# Mutating a minibinder against the ribonuclease P protein component

The target is the ribonuclease P protein component from the Terrabacteria group.

Target sequence: MKKKYRIKKYSEIDAVYRKRDAKNDSYFAVYQANDPEAKNFRFAMSIGTKYGNAVQRNLIKRRVRMIVSDLQDQFIINKLFLIVIRPKAKQLDYQEIKSKLTLLLKKSKLMENKNAKTL

Starting binder sequence: ESYAEQGLKLLKFFEKARDDEDLMMNYIIDAYVLIQKYIDEKGGVSESDPEYRLLRRYRRKMIRAFKEFRRENGLEEDEDEDEDDQ

Structure prediction before any mutation:
């Protein structure tokens, strides 16, 4: 995932959390905010203190980045979002992570509805 | 485990991350999320709430150290915006 899709300013994290607009399940929460002048979407991850060791934390970070990269053409470009990874997510394999996270991203209105646009 | 204890853990994890810019930033993000969870659980907080002040102090220590790390390493700083931490 290219660095241009990563939130680099902590003030932007502050803006995302102030929205208090999150969708969540037992494994993830997705917070979102508008980024009206953006040319591409941007995101960040949060992994809590209870998740696990460095190897486990790096693995989940890599998997989430991969999922976001696979979906990148479907995201609305003027959005910032924060993926909060909960400790229970350690129990999931890659396909389960992808399925659950994709659902939350859709529920968060972060993804473009292709069918409404083309026909 | 209290929110203050979780915040202190994040600061200690951040301190151990030392030469890893991405990891340091991730812990700062974790601190923002932790504070938001505290505010949500309390139904709002005052500026005088002792645990809120502690959590913000821990986050401020991380941000100050992160700015210094980036400056020392000649990194581009998108982080020189003002803070509510004085």
């Amino acid at each position: 995932m290219k660095k241009k899709y990563r939130i680099k300013k902590y003030s932007e994290i502050d803006a995302v959390y102030r929205k208090r607009d999150a969708k969540n399940d037992s494994y993830f929460a997705v917070y979102q905010a508008n980024d009206p002048e953006a040319k591409n979407f941007r995101f960040a991850m949060s992994i809590g203190t209870k998740y696990g060791n460095a190897v486990q934390r790096n693995l989940i970070k890599r998997r989430v980045r991969m999922i976001v990269s696979d979906l990148q053409d479907q995201f609305i470009i003027n959005k910032l979002f924060l993926i909060v990874i909960r400790p229970k997510a350690k129990q999931l394999d890659y396909q389960e992570i992808k399925s659950k996270l994709t659902l939350l991203l859709k529920k968060s209105k972060l993804m473009e509805n292709k069918n409404a646009k083309t026909l | 485990e209290s929110y203050a204890e979780q915040g202190l853990k994040l600061l200690k994890f951040f301190e151990k991350a030392r030469d890893d810019e991405d990891l340091m930033m991730n812990y700062i993000i974790d601190a923002y999320v932790l504070i938001q969870k505290y505010i949500d659980e309390k139904g709002g907080v005052s500026e005088s709430d002792p645990e809120y002040r502690l959590l913000r102090r821990y986050r401020r220590k991380m941000i100050r150290a992160f700015k210094e790390f980036r400056r020392e390493n000649g990194l581009e700083e998108d982080e020189d915006e003002d803070e509510d931490d004085q």

All structures and outcomes here are computed predictions, without experimental confirmation.

## Y27D+D30I

When Y27D+D30I is modeled, the complex is destabilized, so the start remains the running best. Binder Asp30 originally hydrogen-bonds to target Ser46 and the Ile47 backbone and forms a salt bridge with target Arg57, which binder Tyr27 only grazes. The variant cannot be placed reliably. Isoleucine can make none of those polar bonds, a likely cost, although Y27D may contribute.

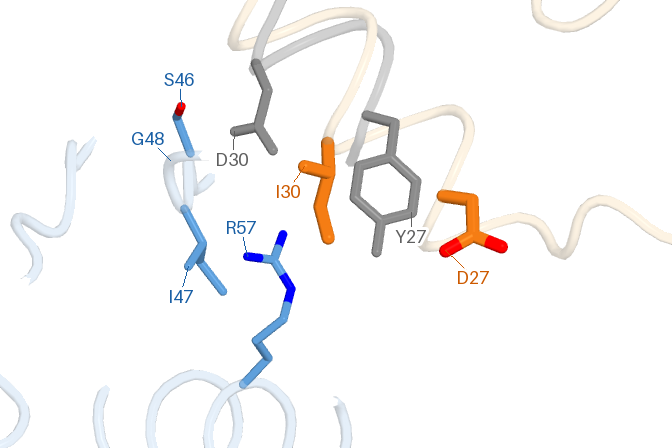
Y27D+D30I laid onto the earlier pose near target Ser46, Ile47 and Arg57, with old side chains gray, new ones orange and target residues blue. The close-ups each come from a single predicted structure, whose polar contacts are dashed; only those that persist from model to model count as bonds in the text.

## Q36R

One would expect the Q36R design to bind more tightly, and it becomes the running best. Binder Gln36, on helix 2, rests against target Tyr17. Arginine keeps that contact, reaches target Arg18 and forms a salt bridge with target Asp14. The bridge plausibly outweighs repulsion from Arg18, but the pose also shifts, adding a hydrogen bond from binder Gln6 to target Thr49.

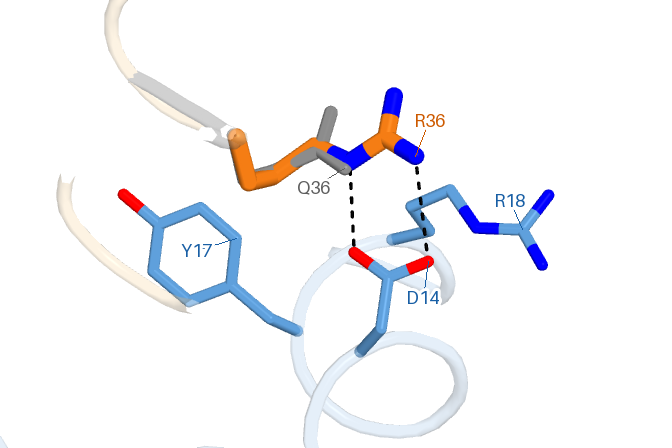
Q36R near target Asp14, Tyr17 and Arg18, with the old binder laid onto the new pose.

## F13W+Y27A

Predicted affinity after F13W+Y27A stands level with that of the running best, and neither mutation is kept. On binder helix 1, Trp13 retains phenylalanine's contact with target Arg57 and adds target Thr49. Binder Ala27 loses tyrosine's contact with that arginine. Both changes may be harmless, or a gain may cancel a loss.

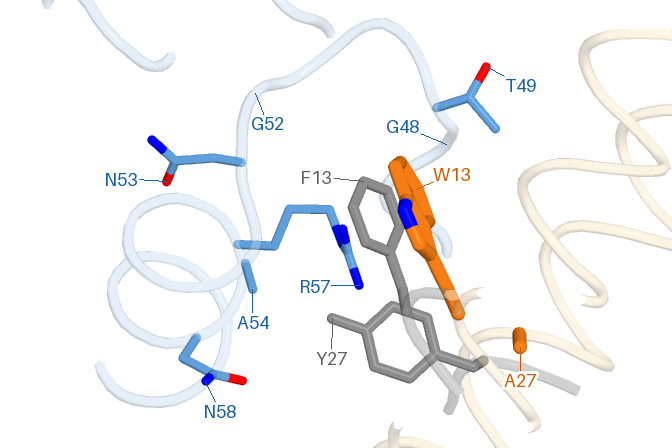
F13W+Y27A near target Thr49, Arg57 and Asn58.

## Q6E+Y32M

Per the model, Q6E+Y32M probably does not alter affinity, so the running best stays. Binder Glu6 hydrogen-bonds to target Thr49 just as glutamine does. At binder position 32, methionine exchanges tyrosine's contact with target Tyr10 for target Ile13 and Asp14, suggesting that an aromatic ring is dispensable here.

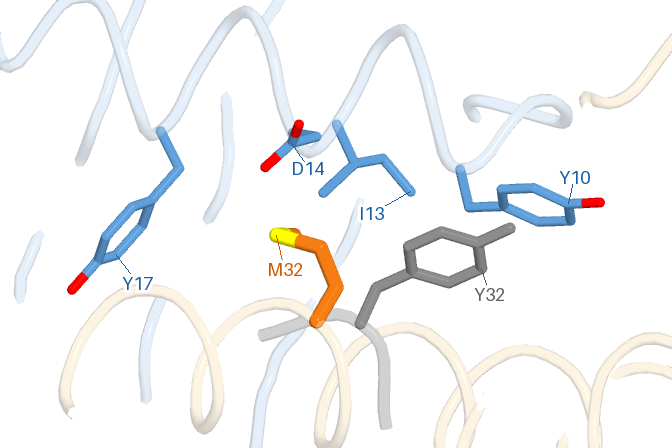
Y32M near target Tyr10, Ile13, Asp14 and Tyr17.

## V33Y

Modeling V33Y gives a less stable complex, and the mutation is dropped. Binder Val33, on helix 2, nestles against target Tyr17 and Ser46. The tyrosine design has no dependable pose, so its contacts are unknown. A reasonable inference is that the ring is too large for a space that suits valine.

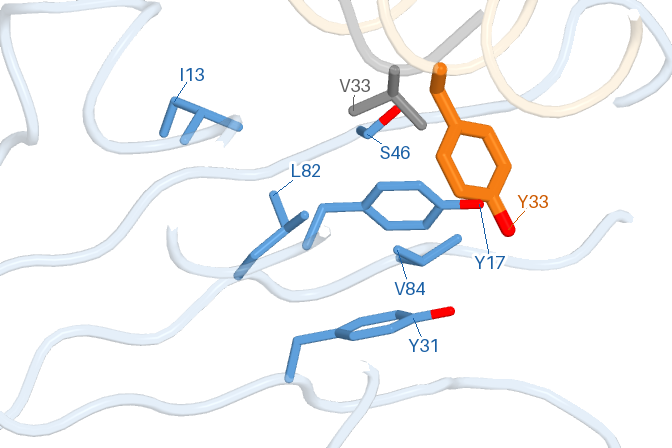
V33Y near target Ile13, Tyr17, Ser46 and Val84.

## L10F+L23F

The L10F+L23F design is expected to bind about as tightly as the running best and is set aside. Binder position 10 extends its reach from target Thr49 to Gly48 and Arg57, while position 23 adds target Lys61 and Arg62 to Asn58. The larger rings touch more, but perhaps gain little against such polar surroundings.

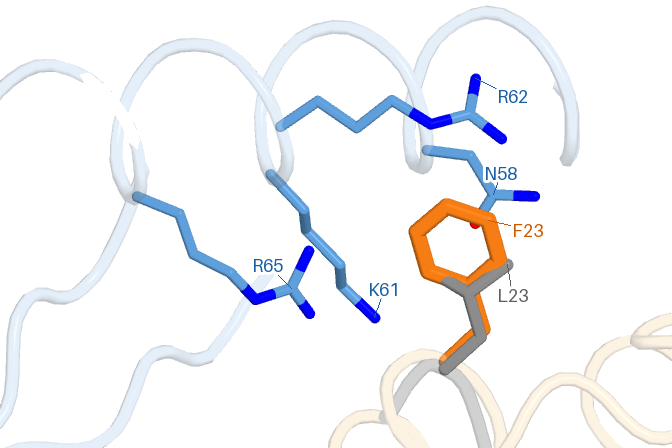
L23F near target Asn58, Lys61, Arg62 and Arg65.

## I29M+K37R

Computed affinity after I29M+K37R falls below that of the running best, so both mutations are discarded. Binder Ile29 touches target Tyr10 and Ile13, whereas methionine keeps only Ile13. Binder Lys37 lies against target Tyr17, which arginine scarcely reaches. Both substitutions look conservative, yet each loosens the packing, and either could be responsible.

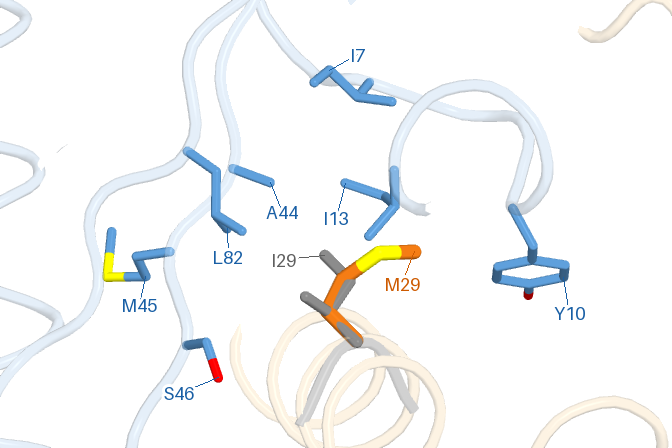
I29M near target Tyr10, Ile13 and Ser46.

## F66M

F66M probably leaves affinity unchanged, according to the model, and is not retained. Binder position 66, on helix 3, only brushes target Tyr10 with either side chain. Swapping one hydrophobic residue for another seems to matter little at this margin of the interface.

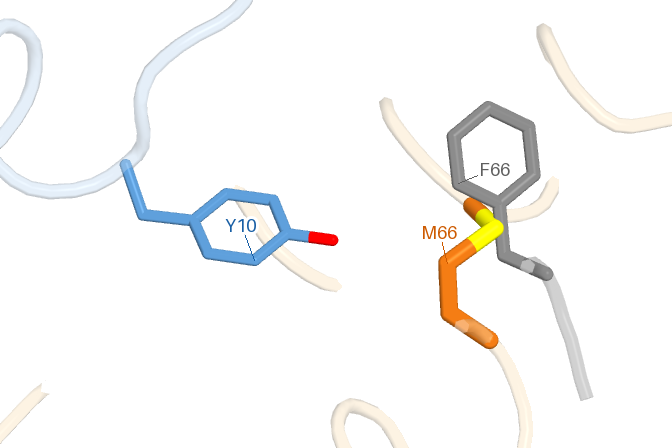
F66M near target Tyr10.

## N26H+I29M

When N26H+I29M is modeled, the complex loses stability, and the running best holds. Beforehand, binder Asn26 touches target Lys61, and binder Ile29 touches target Tyr10 and Ile13. The new arrangement is too uncertain to interpret. I29M now appears in two poorer designs, which casts suspicion on it without isolating it.

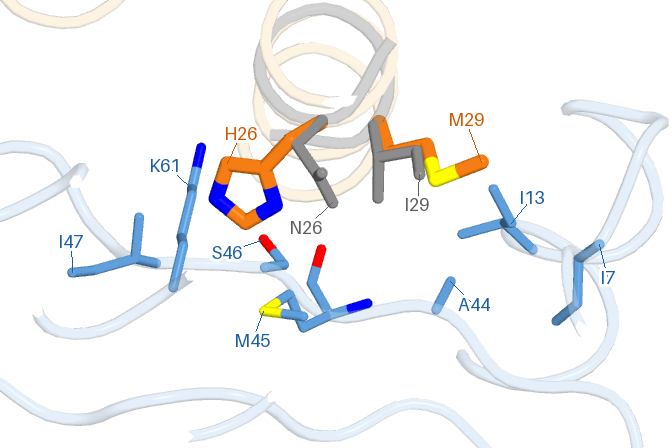
N26H+I29M laid onto the earlier pose near target Ile13, Met45 and Lys61.

## F13V

One would expect the F13V design to bind more weakly than the running best, and it is rejected. Binder Phe13 lies against target Arg57, while the valine design yields no trustworthy placement. Aromatic rings pair well with arginine's flat, charged end. Since tryptophan is tolerated in F13W+Y27A, this site probably wants a large ring.

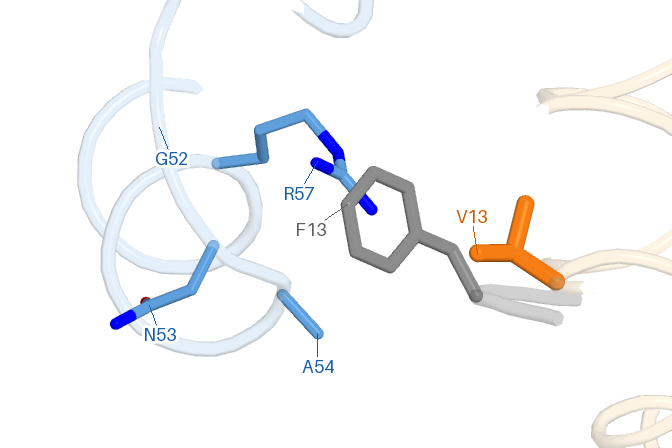
F13V near target Asn53, Ala54 and Arg57.

## I28V

Predicted affinity after I28V is on a par with that of the running best, which keeps isoleucine. Either residue at this position on binder helix 2 contacts target Tyr10, so isoleucine's extra carbon appears to add little.

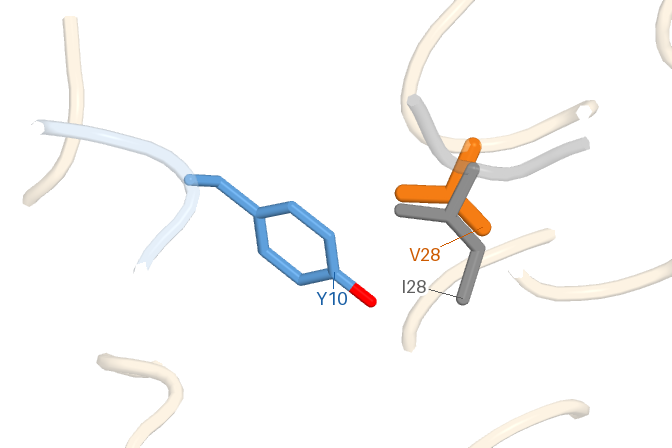
I28V near target Tyr10.

## L23Y+N26M

Per the model, L23Y+N26M probably lowers affinity, leaving Q36R as the only mutation carried so far. Binder Tyr23 keeps leucine's contact with target Asn58, adds a hydrogen bond to it and reaches target Lys61. Binder Met26 keeps asparagine's contact with that lysine and adds target Ile47. These local gains do not explain the result, though elsewhere binder Gln6 loses its hydrogen bond to target Thr49.

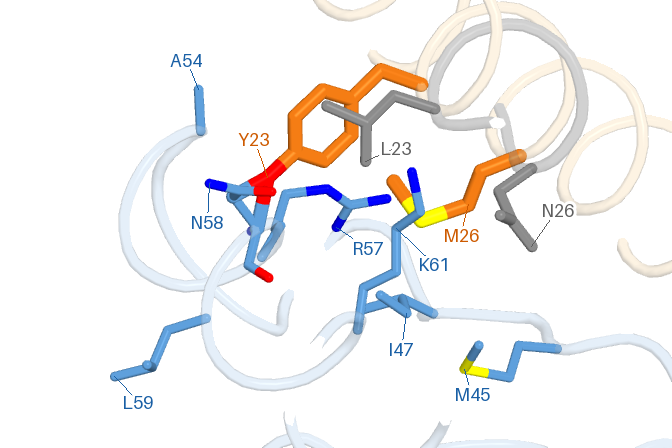
L23Y+N26M near target Ile47, Asn58 and Lys61.

## V33Q+R70D

With V33Q+R70D, the modeled complex is strongly destabilized, and the pair is dropped. In the running best, binder Val33 meets target Tyr17 and Ser46, while binder Arg70, on helix 3, sits near the like-charged target Arg6. Reversing that charge looks helpful on paper, but no reliable pose emerges. Longer, polar glutamine may fit valine's space poorly, consistent with V33Y, although R70D cannot be cleared.

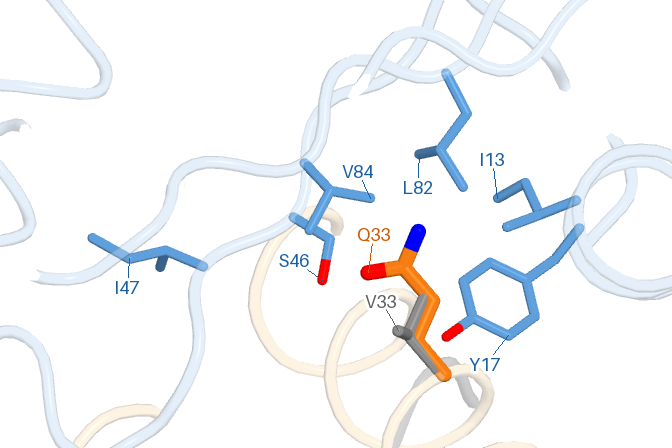
V33Q laid onto the earlier pose near target Tyr17, Ser46 and Val84.

## M25D+N26D

The M25D+N26D design is expected to bind far more tightly, and it becomes the running best, with Q36R retained. Binder Met25 touches target Arg6 and Tyr10; aspartate there forms a salt bridge with Arg6. Binder Asp26 keeps asparagine's contact with target Lys61, adds target Met45 and forms a salt bridge with target Arg65.

Nearby charges also rearrange: binder Asp22 switches from target Arg6 to Arg65, and binder Asp20 pairs with target Arg62. The likely lesson is that an acidic cluster on helix 2 complements this basic surface.

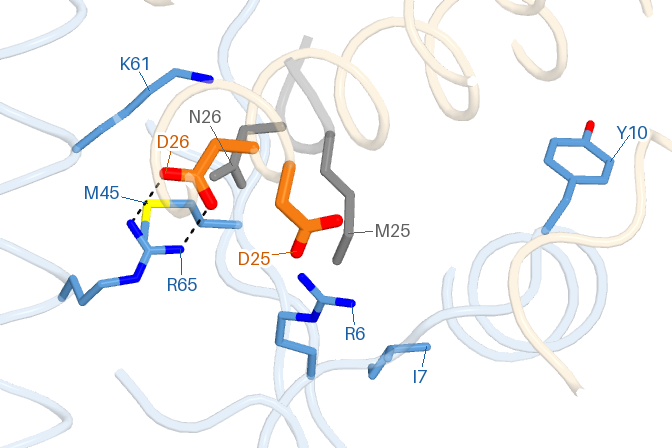
M25D+N26D near target Arg6, Lys61 and Arg65.

## D26N

Predicted affinity after D26N stands far below that of the running best, so aspartate stays. Binder Asn26 still touches target Lys61 but loses target Met45 and the salt bridge with Arg65. The two side chains are nearly the same size, so this reversal points to charge as the decisive property. It also shows that binder Asp25 cannot sustain the whole gain alone.

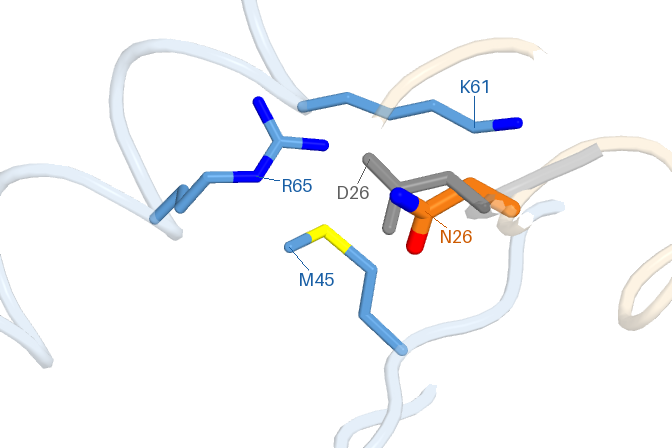
D26N near target Met45, Lys61 and Arg65.

## Y32T

The model indicates that Y32T probably boosts affinity, and the mutation is kept. Binder Tyr32 contacts target Tyr10 and Ile13, whereas threonine contacts Ile13 and Asp14. Target Tyr10 now hydrogen-bonds to binder Asp25 and rests against binder Ile28 and Ile29. The smaller side chain may leave it room to settle there. Methionine reaches the same partners as threonine without benefit in Q6E+Y32M, but it is longer, and that binder lacks Asp25.

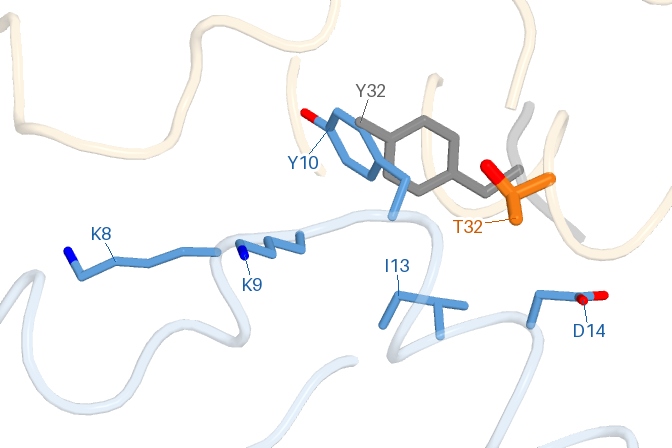
Y32T near target Tyr10, Ile13 and Asp14.

## What this target wants from a binder

The best design overall is M25D+N26D+Y32T+Q36R, which has a confidently modeled interface and is predicted to bind far more tightly than the start.

Final sequence: ESYAEQGLKLLKFFEKARDDEDLMDDYIIDATVLIRKYIDEKGGVSESDPEYRLLRRYRRKMIRAFKEFRRENGLEEDEDEDEDDQ

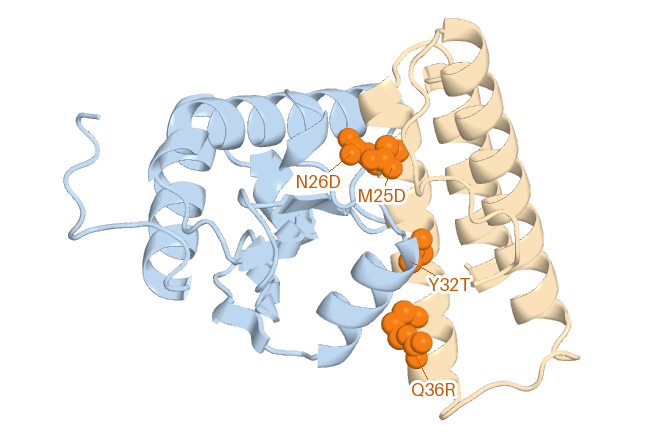
The final complex, with the target pale blue, the binder pale orange and side chains that differ from the start as orange spheres.

The predictions favor a binder whose helix 2 carries the interface and matches the target's local charge. Aspartates at binder positions 22, 25, 26 and 30 face target Arg6, Arg57, Lys61 and Arg65, with the clearest evidence at position 26. Farther along, binder position 36 favors arginine, opposite target Asp14.

Between these charges, the predictions favor compact, branched side chains on the binder: threonine at 32, valine at 33 and, less certainly, isoleucine at 29. On helix 1, position 13 favors an aromatic ring against target Arg57.

They disfavor neutralizing binder Asp26, enlarging Val33 or shrinking Phe13, and probably replacing Asp30 with a hydrophobic residue. Extra bulk at binder positions 10 and 23 brings no predicted benefit in the combinations tried, even though it touches more of the target.